Designing a nanobody against a Tylenchina feruloyl esterase

The starting design is a nanobody that meets its target, a feruloyl esterase from Tylenchina, with all three CDR loops and part of its framework. The structures and binding outcomes here are computer predictions, not measurements.

Target: MTSRNLQLIKNSALPYIISIPSGSVPSDSGWPILCFLHGYDEAAPCPIQEGVSRHGPLNPHNPRRILDEFVVFAPQLDVAGDCWFQHADTVKEITKSIQKEHHGDPSRTYLTGFSYGGNGVFDLLADSPENWAAGWAVDPTRVPRQNIDCPLWISIGSAARRLTASFIQHLWVKPLDEEGWLETSTTWMRARTM

Starting nanobody: QVQLQESGGGLVQAGGSLRLSCAASGSNFRIIWMGWYRQAPGKEREQVAGIYSNGKIYYADSVKGRFTISRDNDTVYLQMNSLKPEDTAVYYCAADIIDLDGPRIEPTYWGQGTQVTVSS

The predicted pose of the binder on its target:
């Protein structure tokens, strides 16, 4: 952790870590919000601070700019699995609380996730499209189960993962450029190698 | 290994009905989600309907009120009523399955597809 303004919130249906920027609220519309969904190994009983910081914007090895510019929160699942779809209402309720209590901007509320959390990005964008301005799925393990009507970026890890992940041919995406970024005709999606 | 088998496609006149079936078979698995996709010639594959293990159901806007998805154990059904020429496509069954003996990565399983043709 490169920041000390992280807080653990336990009085919601899922516990979550929240990072609030230390500066002045950027506009009358408030802070942009970024929700991070963790992967399989990061569910309880993994310590929440450790689990939600292994990947994504709370990882101390990632650039700190996101934490200076976004309210970032990361809920933790109580049971490991590809099951973020069961918690769509809870995650939405947390975004509403942040918008009210921390001057979060409803029009700039974003979703990201890693591995099974990337699958969760698909599921939650589809469940509550009005809640999310865009999403970014990192290393998802499957295709979306529903059509997604808001902007969606997809990152696929190493070239070896791309060669072995048979679901990639079933993603409804087109390359955005020569480096393997992809975009769909129904939503804007992007996949890239790392 | 889990396999999906679709059936029930065919040729039907506009306004008619068809019922698609998709049965999952194999050993020691649990189904998280099953659904139907379709792909018309020259178009991208789109989701039609899906049903989660907790009973939550999704329909594409283009089929709401005309199509009904249901599940009985490891078989999913798609009742298609008031069919239109625009519904002509290859329909694919898909399932997200936990292989209880397998790796944590859970691929989506796909059927081979069944042709639905709606004549005007």
């Amino acid at each position: 952790m490169t920041s000390r303004n992280l807080q653990l919130i336990k009085n919601s249906a899922l516990p979550y870590i929240i990072s609030i920027p230390s500066g002045s609220v950027p506009s009358d519309s408030g802070w942009p919000i970024l929700c991070f969904l963790h992967g399989y190994d990061e569910a309880a009983p993994c310590p929440i601070q450790e689990g939600v910081s292994r990947h994504g914007p709370l990882n101390p090895h990632n650039p700190r700019r996101i934490l200076d510019e976004f309210v970032v929160f990361a809920p933790q699942l109580d049971v490991a699995g590809d099951c973020w779809f069961q918690h769509a209402d809870t995650v939405k309720e947390i975004t509403k609380s942040i918008q009210k209590e921390h001057h979060g901007d409803p029009s700039r509320t974003y979703l990201t996730g890693f591995s099974y959390g990337g699958n969760g990005v698909f599921d939650l964008l589809a469940d509550s499209p009005e809640n999310w301005a865009a999403g970014w799925a990192v290393d998802p393990t499957r295709v979306p189960r529903q059509n997604i009507d808001c902007p969606l970026w997809i990152s696929i890890g190493s070239a070896a993962r791309r060669l072995t992940a048979s679901f990639i041919q079933h993603l409804w995406v087109k390359p955005l450029d020569e480096e393997g970024w992809l975009e769909t005709s129904t939503t804007w999606m992007r996949a890239r190698t790392m | 290994q889990v396999q999906l088998q679709e059936s029930g496609g065919g040729l039907v006149q506009a306004g008619g009905s068809l019922r698609l079936s998709c049965a999952a078979s194999g050993s020691n698995f649990r189904i998280i989600w099953m659904g139907w996709y379709r792909q018309a010639p020259g178009k991208e594959r789109e989701q039609v309907a899906g049903i989660y293990s907790n009973g939550k159901i999704y329909y594409a806007d283009s089929v709401k009120g005309r199509f009904t998805i249901s599940r009985d154990n490891d078989t999913v059904y798609l009742q298609m009523n008031s069919l239109k020429p625009e519904d002509t496509a290859v329909y694919y069954c898909a399932a997200d399955i936990i292989d209880l003996d397998g790796p944590r990565i859970e691929p989506t399983y796909w059927g081979q597809g069944t042709q639905v043709t709606v004549s005007s």

Residues are numbered sequentially along each chain, without an antibody scheme. Binder W33, Y52 and D96 gather around R145 in a target loop, while framework Y37 and Q47 hydrogen-bond to that loop's backbone. Binder K56 and R104 form salt bridges with target D127 and D41, respectively, and W110 rests against target V143 and H170. Each variant mutates the binder of the best design so far and is compared with that design.

Q: What do Y52L in CDR2 and D96P in CDR3 do?

A: They are predicted to impair binding. Y52 lay against target F85 and R145 and hydrogen-bonded to Q146, while D96 formed a salt bridge with R145. The variant has no reliable pose, perhaps because both the ring and the charge are gone.

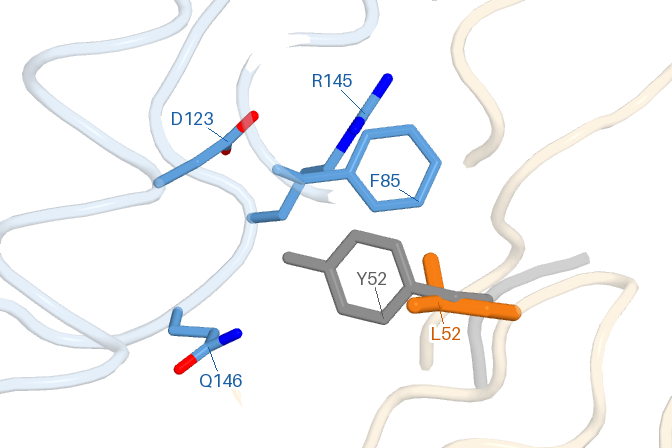
Y52L overlaid on the earlier pose near target F85, R145 and Q146, with the old side chain gray, the new one orange and target residues blue. Throughout, dashed lines are the polar contacts of just the one model drawn; the description keeps to bonds found in a majority of the models.

Q: What if Y52L comes with R104L in CDR3?

A: Predicted affinity falls. R104 lay against target Y40 and paired with D41, a salt bridge leucine cannot make. The model cannot place this variant with confidence, so neither mutation can be singled out.

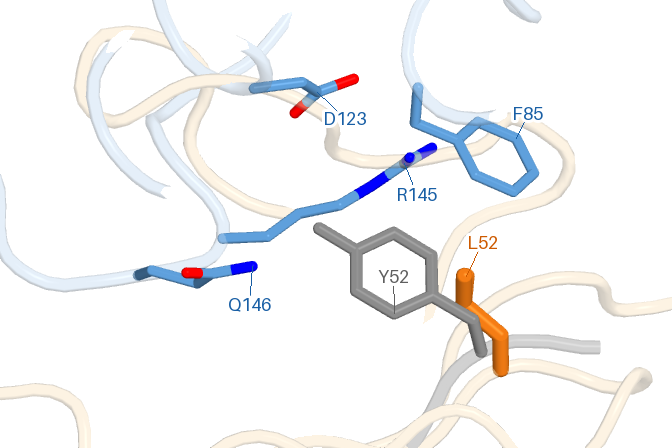
Y52L on the earlier pose, beside target F85, R145 and Q146.

Q: How does Y52F fare with I32P in CDR1?

A: The pair is predicted to be harmful, and its placement is uncertain. Phenylalanine keeps the ring but lacks tyrosine's hydrogen-bonding hydroxyl. I32 only grazed target R145, though proline could reshape CDR1.

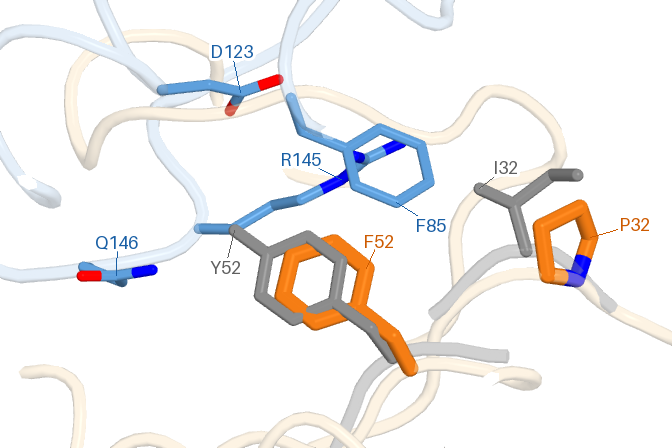
Y52F and I32P overlaid on the earlier pose near target F85, R145 and Q146.

Q: And Y52L with R104G?

A: Predicted binding weakens, with no dependable pose. Glycine removes the side chain that reached target Y40 and D41, while leucine gives up the ring beside F85. Either loss could matter.

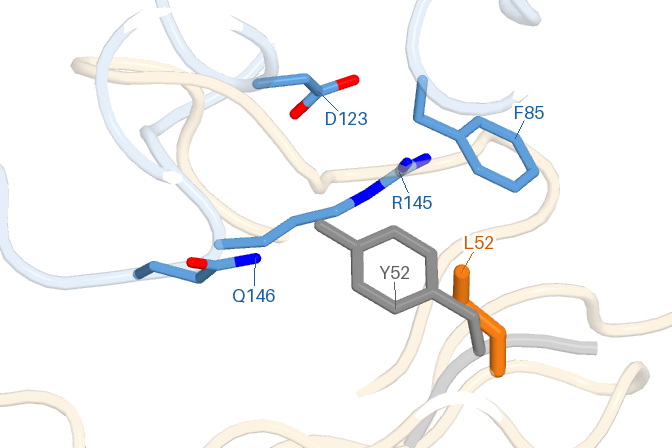
Y52L set into the earlier pose among target F85, D123, R145 and Q146.

Q: What comes of N54D and Y58N, both in CDR2?

A: They are predicted to impair binding. N54 brushed target F85, and Y58 leaned on Q146. The variant adds a charge near a hydrophobic ring and shortens position 58, but without a trustworthy pose the cause stays open.

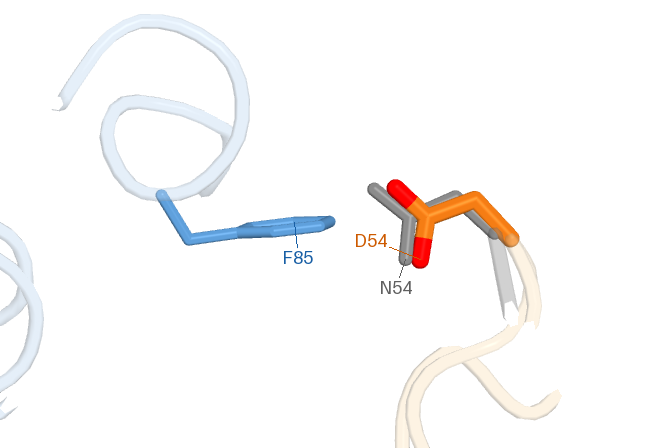
N54D on the earlier pose next to target F85.

Q: What about Y58N with T108F in CDR3?

A: Predicted affinity drops. Besides shrinking the neighbor of target Q146, this puts a bulky ring where threonine skimmed target R142 and V143. Crowding is possible, but no settled pose confirms it.

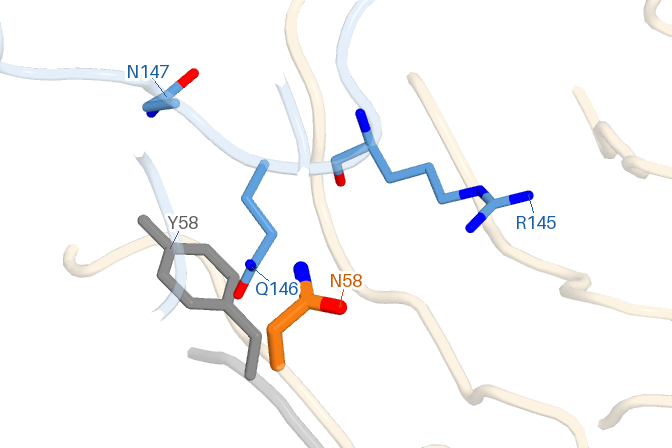
Y58N with target R145, Q146 and N147.

Q: How do D96L and T108S fare?

A: Together they are predicted to be harmful, and the binder cannot be placed reliably. T108 had little contact to lose, so removing the salt bridge from D96 to target R145 is the likelier cause. The starting design remains the best design so far.

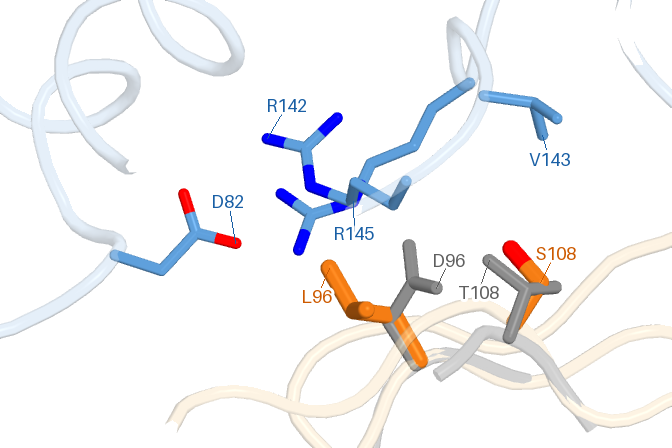
D96L and T108S overlaid on the earlier pose near target R142, V143 and R145.

Q: What do Y58H and P107E in CDR3 do?

A: They are predicted to improve binding greatly, and both are kept. H58 stays against target Q146 and adds a hydrogen bond to it. Position 107 makes no lasting contact before or after, but neighboring E106 now meets target D82 and forms a salt bridge with R145. Replacing the rigid proline may let CDR3 reach that arginine, though the two mutations share the credit.

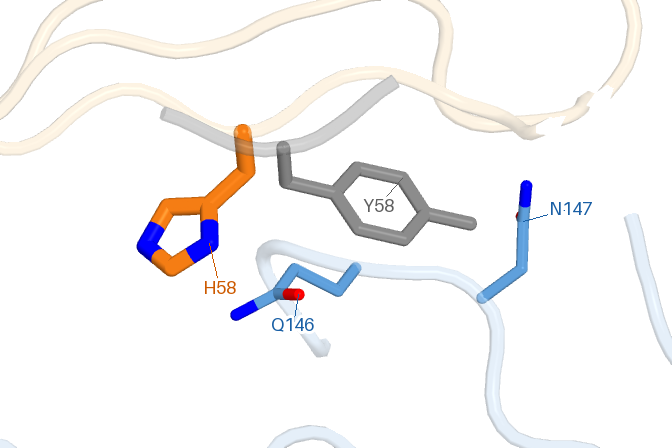
Y58H beside target Q146 and N147.

Q: What happens with H58L and T108Q?

A: Predicted affinity rises, and both mutations carry forward. L58 still touches target Q146 but loses the hydrogen bond. Where threonine only grazed target R142, Q108 lies against R142 and F167 and hydrogen-bonds to the backbone of V143. Glutamine's longer reach and polar tip plausibly account for the gain.

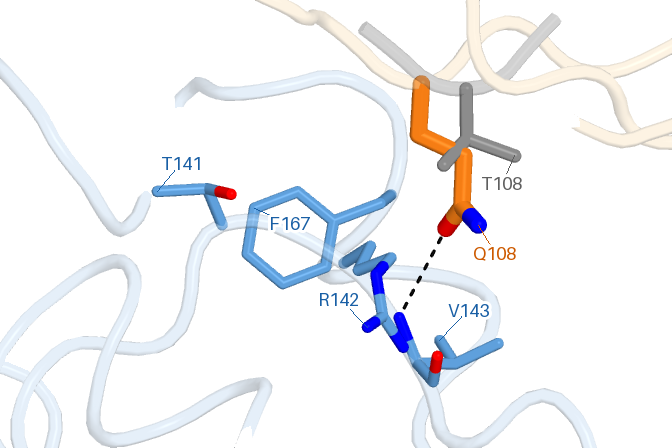
T108Q among target R142, V143 and F167.

Q: What is the effect of I105F and E106R in CDR3?

A: Predicted affinity falls sharply, and the pose shifts. Position 105 makes only glancing contacts either way. E106 had a salt bridge with target R145 and a backbone hydrogen bond to Y116, whereas R106 merely brushes Y116 and T141. A positive charge probably suits this arginine-rich patch poorly, even with acidic target D82 nearby.

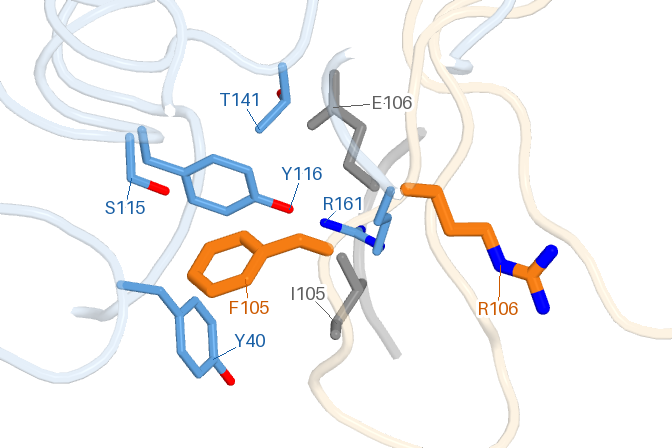
E106R and I105F near target S115, Y116 and T141, with the old binder laid onto the new pose.

Q: How about L58N with G102D in CDR3?

A: The pair is predicted to be helpful and joins the best design so far. N58 touches target Q146 as leucine did, and position 102 stays without steady contact. Elsewhere, binder R104 regains its contact with target Y40 and its backbone hydrogen bond to Y116, and E106 settles against Y116. This suggests an indirect effect on CDR3. Asparagine at 58 also appeared in two variants predicted to bind worse, so its partners and background seem to matter.

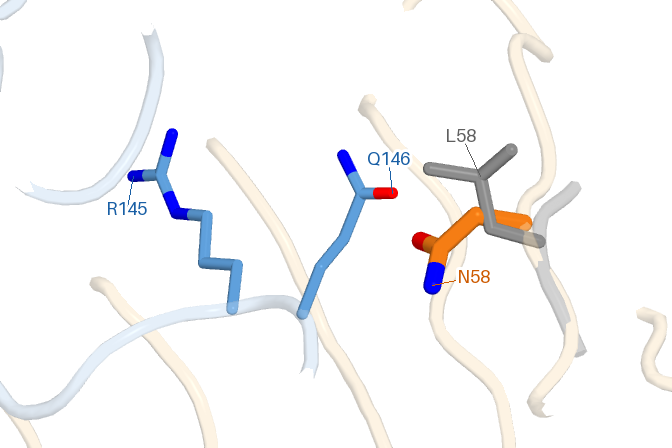
L58N next to target R145 and Q146.

Q: What do Y52W and E106W do?

A: They are predicted to impair binding severely. W52 touches target F85 and R145, as tyrosine did. W106 keeps its contacts with target D82 and Y116 and reaches G81, but loses glutamate's salt bridges with R142 and R145. Extra bulk apparently cannot replace that charge pairing.

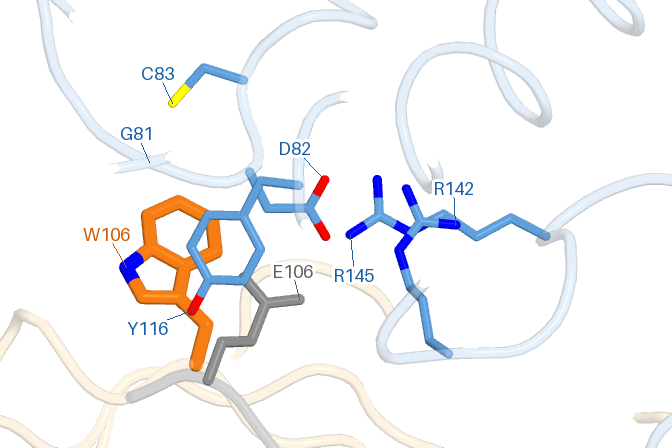
E106W among target D82, Y116, R142 and R145.

Q: What follows from W33Y in CDR1 and Q108V?

A: Predicted binding weakens, and the binder moves. Y33 still lies against target R145, but the short, nonpolar V108 loses glutamine's hold on R142, V143 and F167. Binder I32 and N54 now touch target F85, while Y37 switches its hydrogen bond from the backbone of P144 to that of R145, and R45 loses its bond to target H170. Valine's limited reach is a likely contributor.

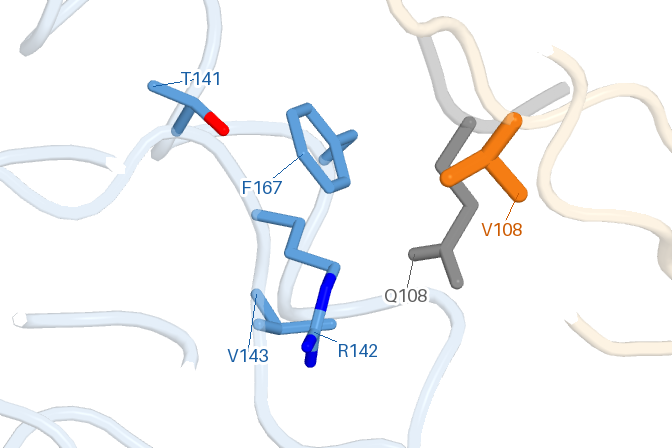
Q108V with target R142, V143 and F167.

Q: How do W33F and D96H fare?

A: They are predicted to be harmful. F33 touches target R145 and Q146, while H96 rests against V143 and R145 without aspartate's salt bridges to R142 and R145. The pose shifts, giving binder K56 a salt bridge with target D127 but breaking the hydrogen bonds of Y37 to P144 and R45 to H170. The new contacts seem not to make up for the lost charge.

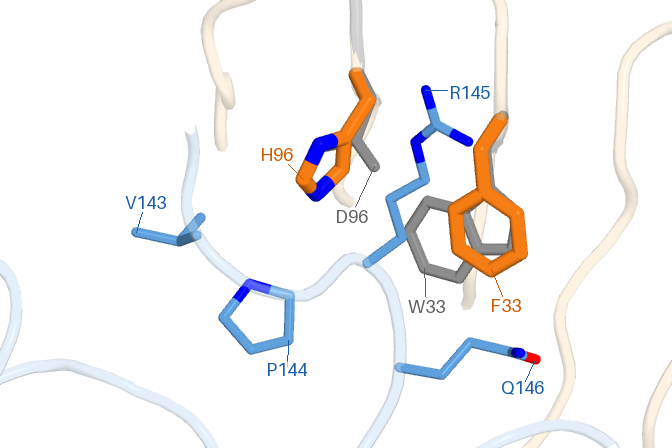
D96H and W33F near target V143, R145 and Q146, with the old binder laid onto the new pose.

Q: What about Y52D and D96Y?

A: Predicted affinity drops steeply, and no convincing pose emerges. The ring beside target F85 becomes an acid, and the acid between target R142 and R145 becomes a ring. The two chemistries appear not to be interchangeable.

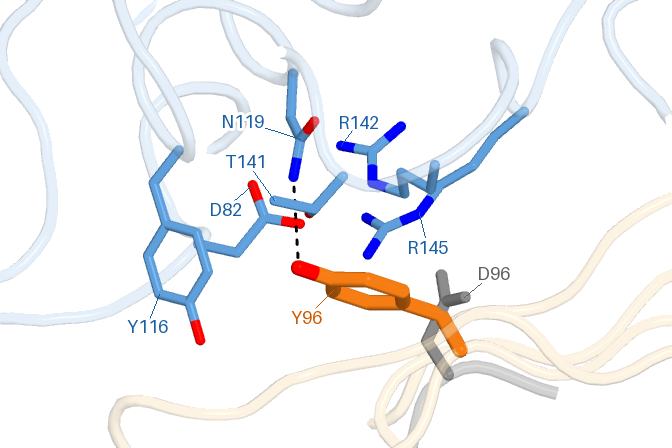
D96Y among target D82, Y116, R142 and R145.

Q: What do W33Q and R104M do?

A: They are predicted to be very harmful. Q33 only skims target R145, where tryptophan offered a broad aromatic face. Uncharged M104 just grazes target D41, losing the salt bridge and the contacts with Y40 and Y116. The binder shifts, gaining hydrogen bonds from E44 to target N147 and Y52 to R145 but losing those from Y37 and Q47 to the backbone of P144 and R145. Both mutations may contribute.

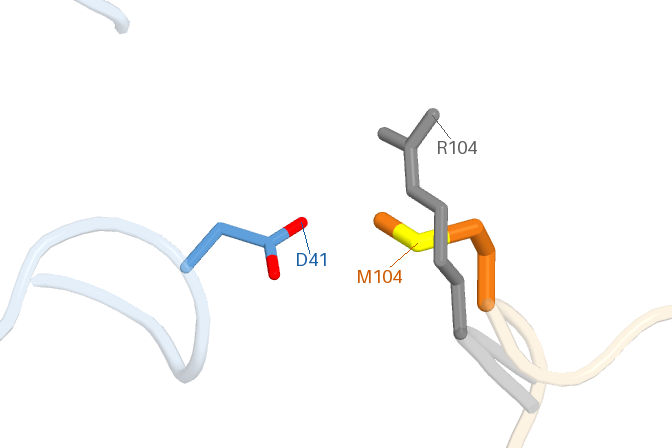
R104M beside target D41, with the old binder laid onto the new pose.

The best design overall carries Y58N, G102D, P107E and T108Q. It is predicted to bind far better than the start, with moderate confidence in the modelled interface.

Final nanobody: QVQLQESGGGLVQAGGSLRLSCAASGSNFRIIWMGWYRQAPGKEREQVAGIYSNGKINYADSVKGRFTISRDNDTVYLQMNSLKPEDTAVYYCAADIIDLDDPRIEEQYWGQGTQVTVSS

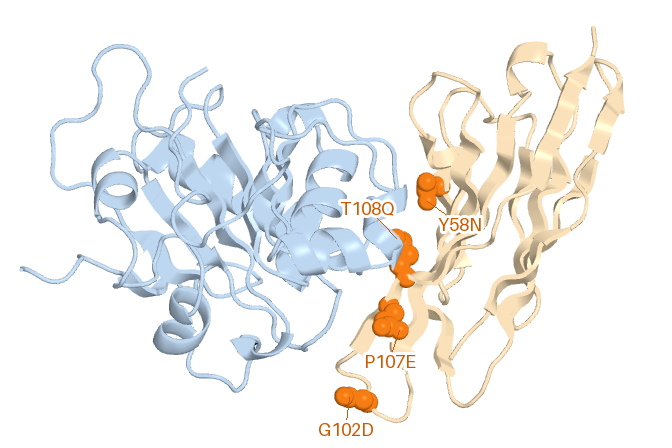
The final complex, with the target pale blue, the binder pale orange and side chains that differ from the start as orange spheres.

The predictions favor a binder built around the target loop from R142 to N147. They favor acids at binder 96 and 106 to pair with target R142 and R145, W33 and Y52 as aromatic faces against R145, and R104 to reach target Y40 and D41. A long polar glutamine suits 108, while 58 accepts several side chains against target Q146. Framework Y37 and Q47 hold the loop's backbone, and R45 and W110 meet target H170. E107 and D102 accompany predicted gains without steady contacts of their own.

The predictions discourage removing the charge at 96, 104 or 106, replacing the residues at 33 or 52, and putting valine at 108. Since every mutation came with a partner, these preferences are inferences from pairs.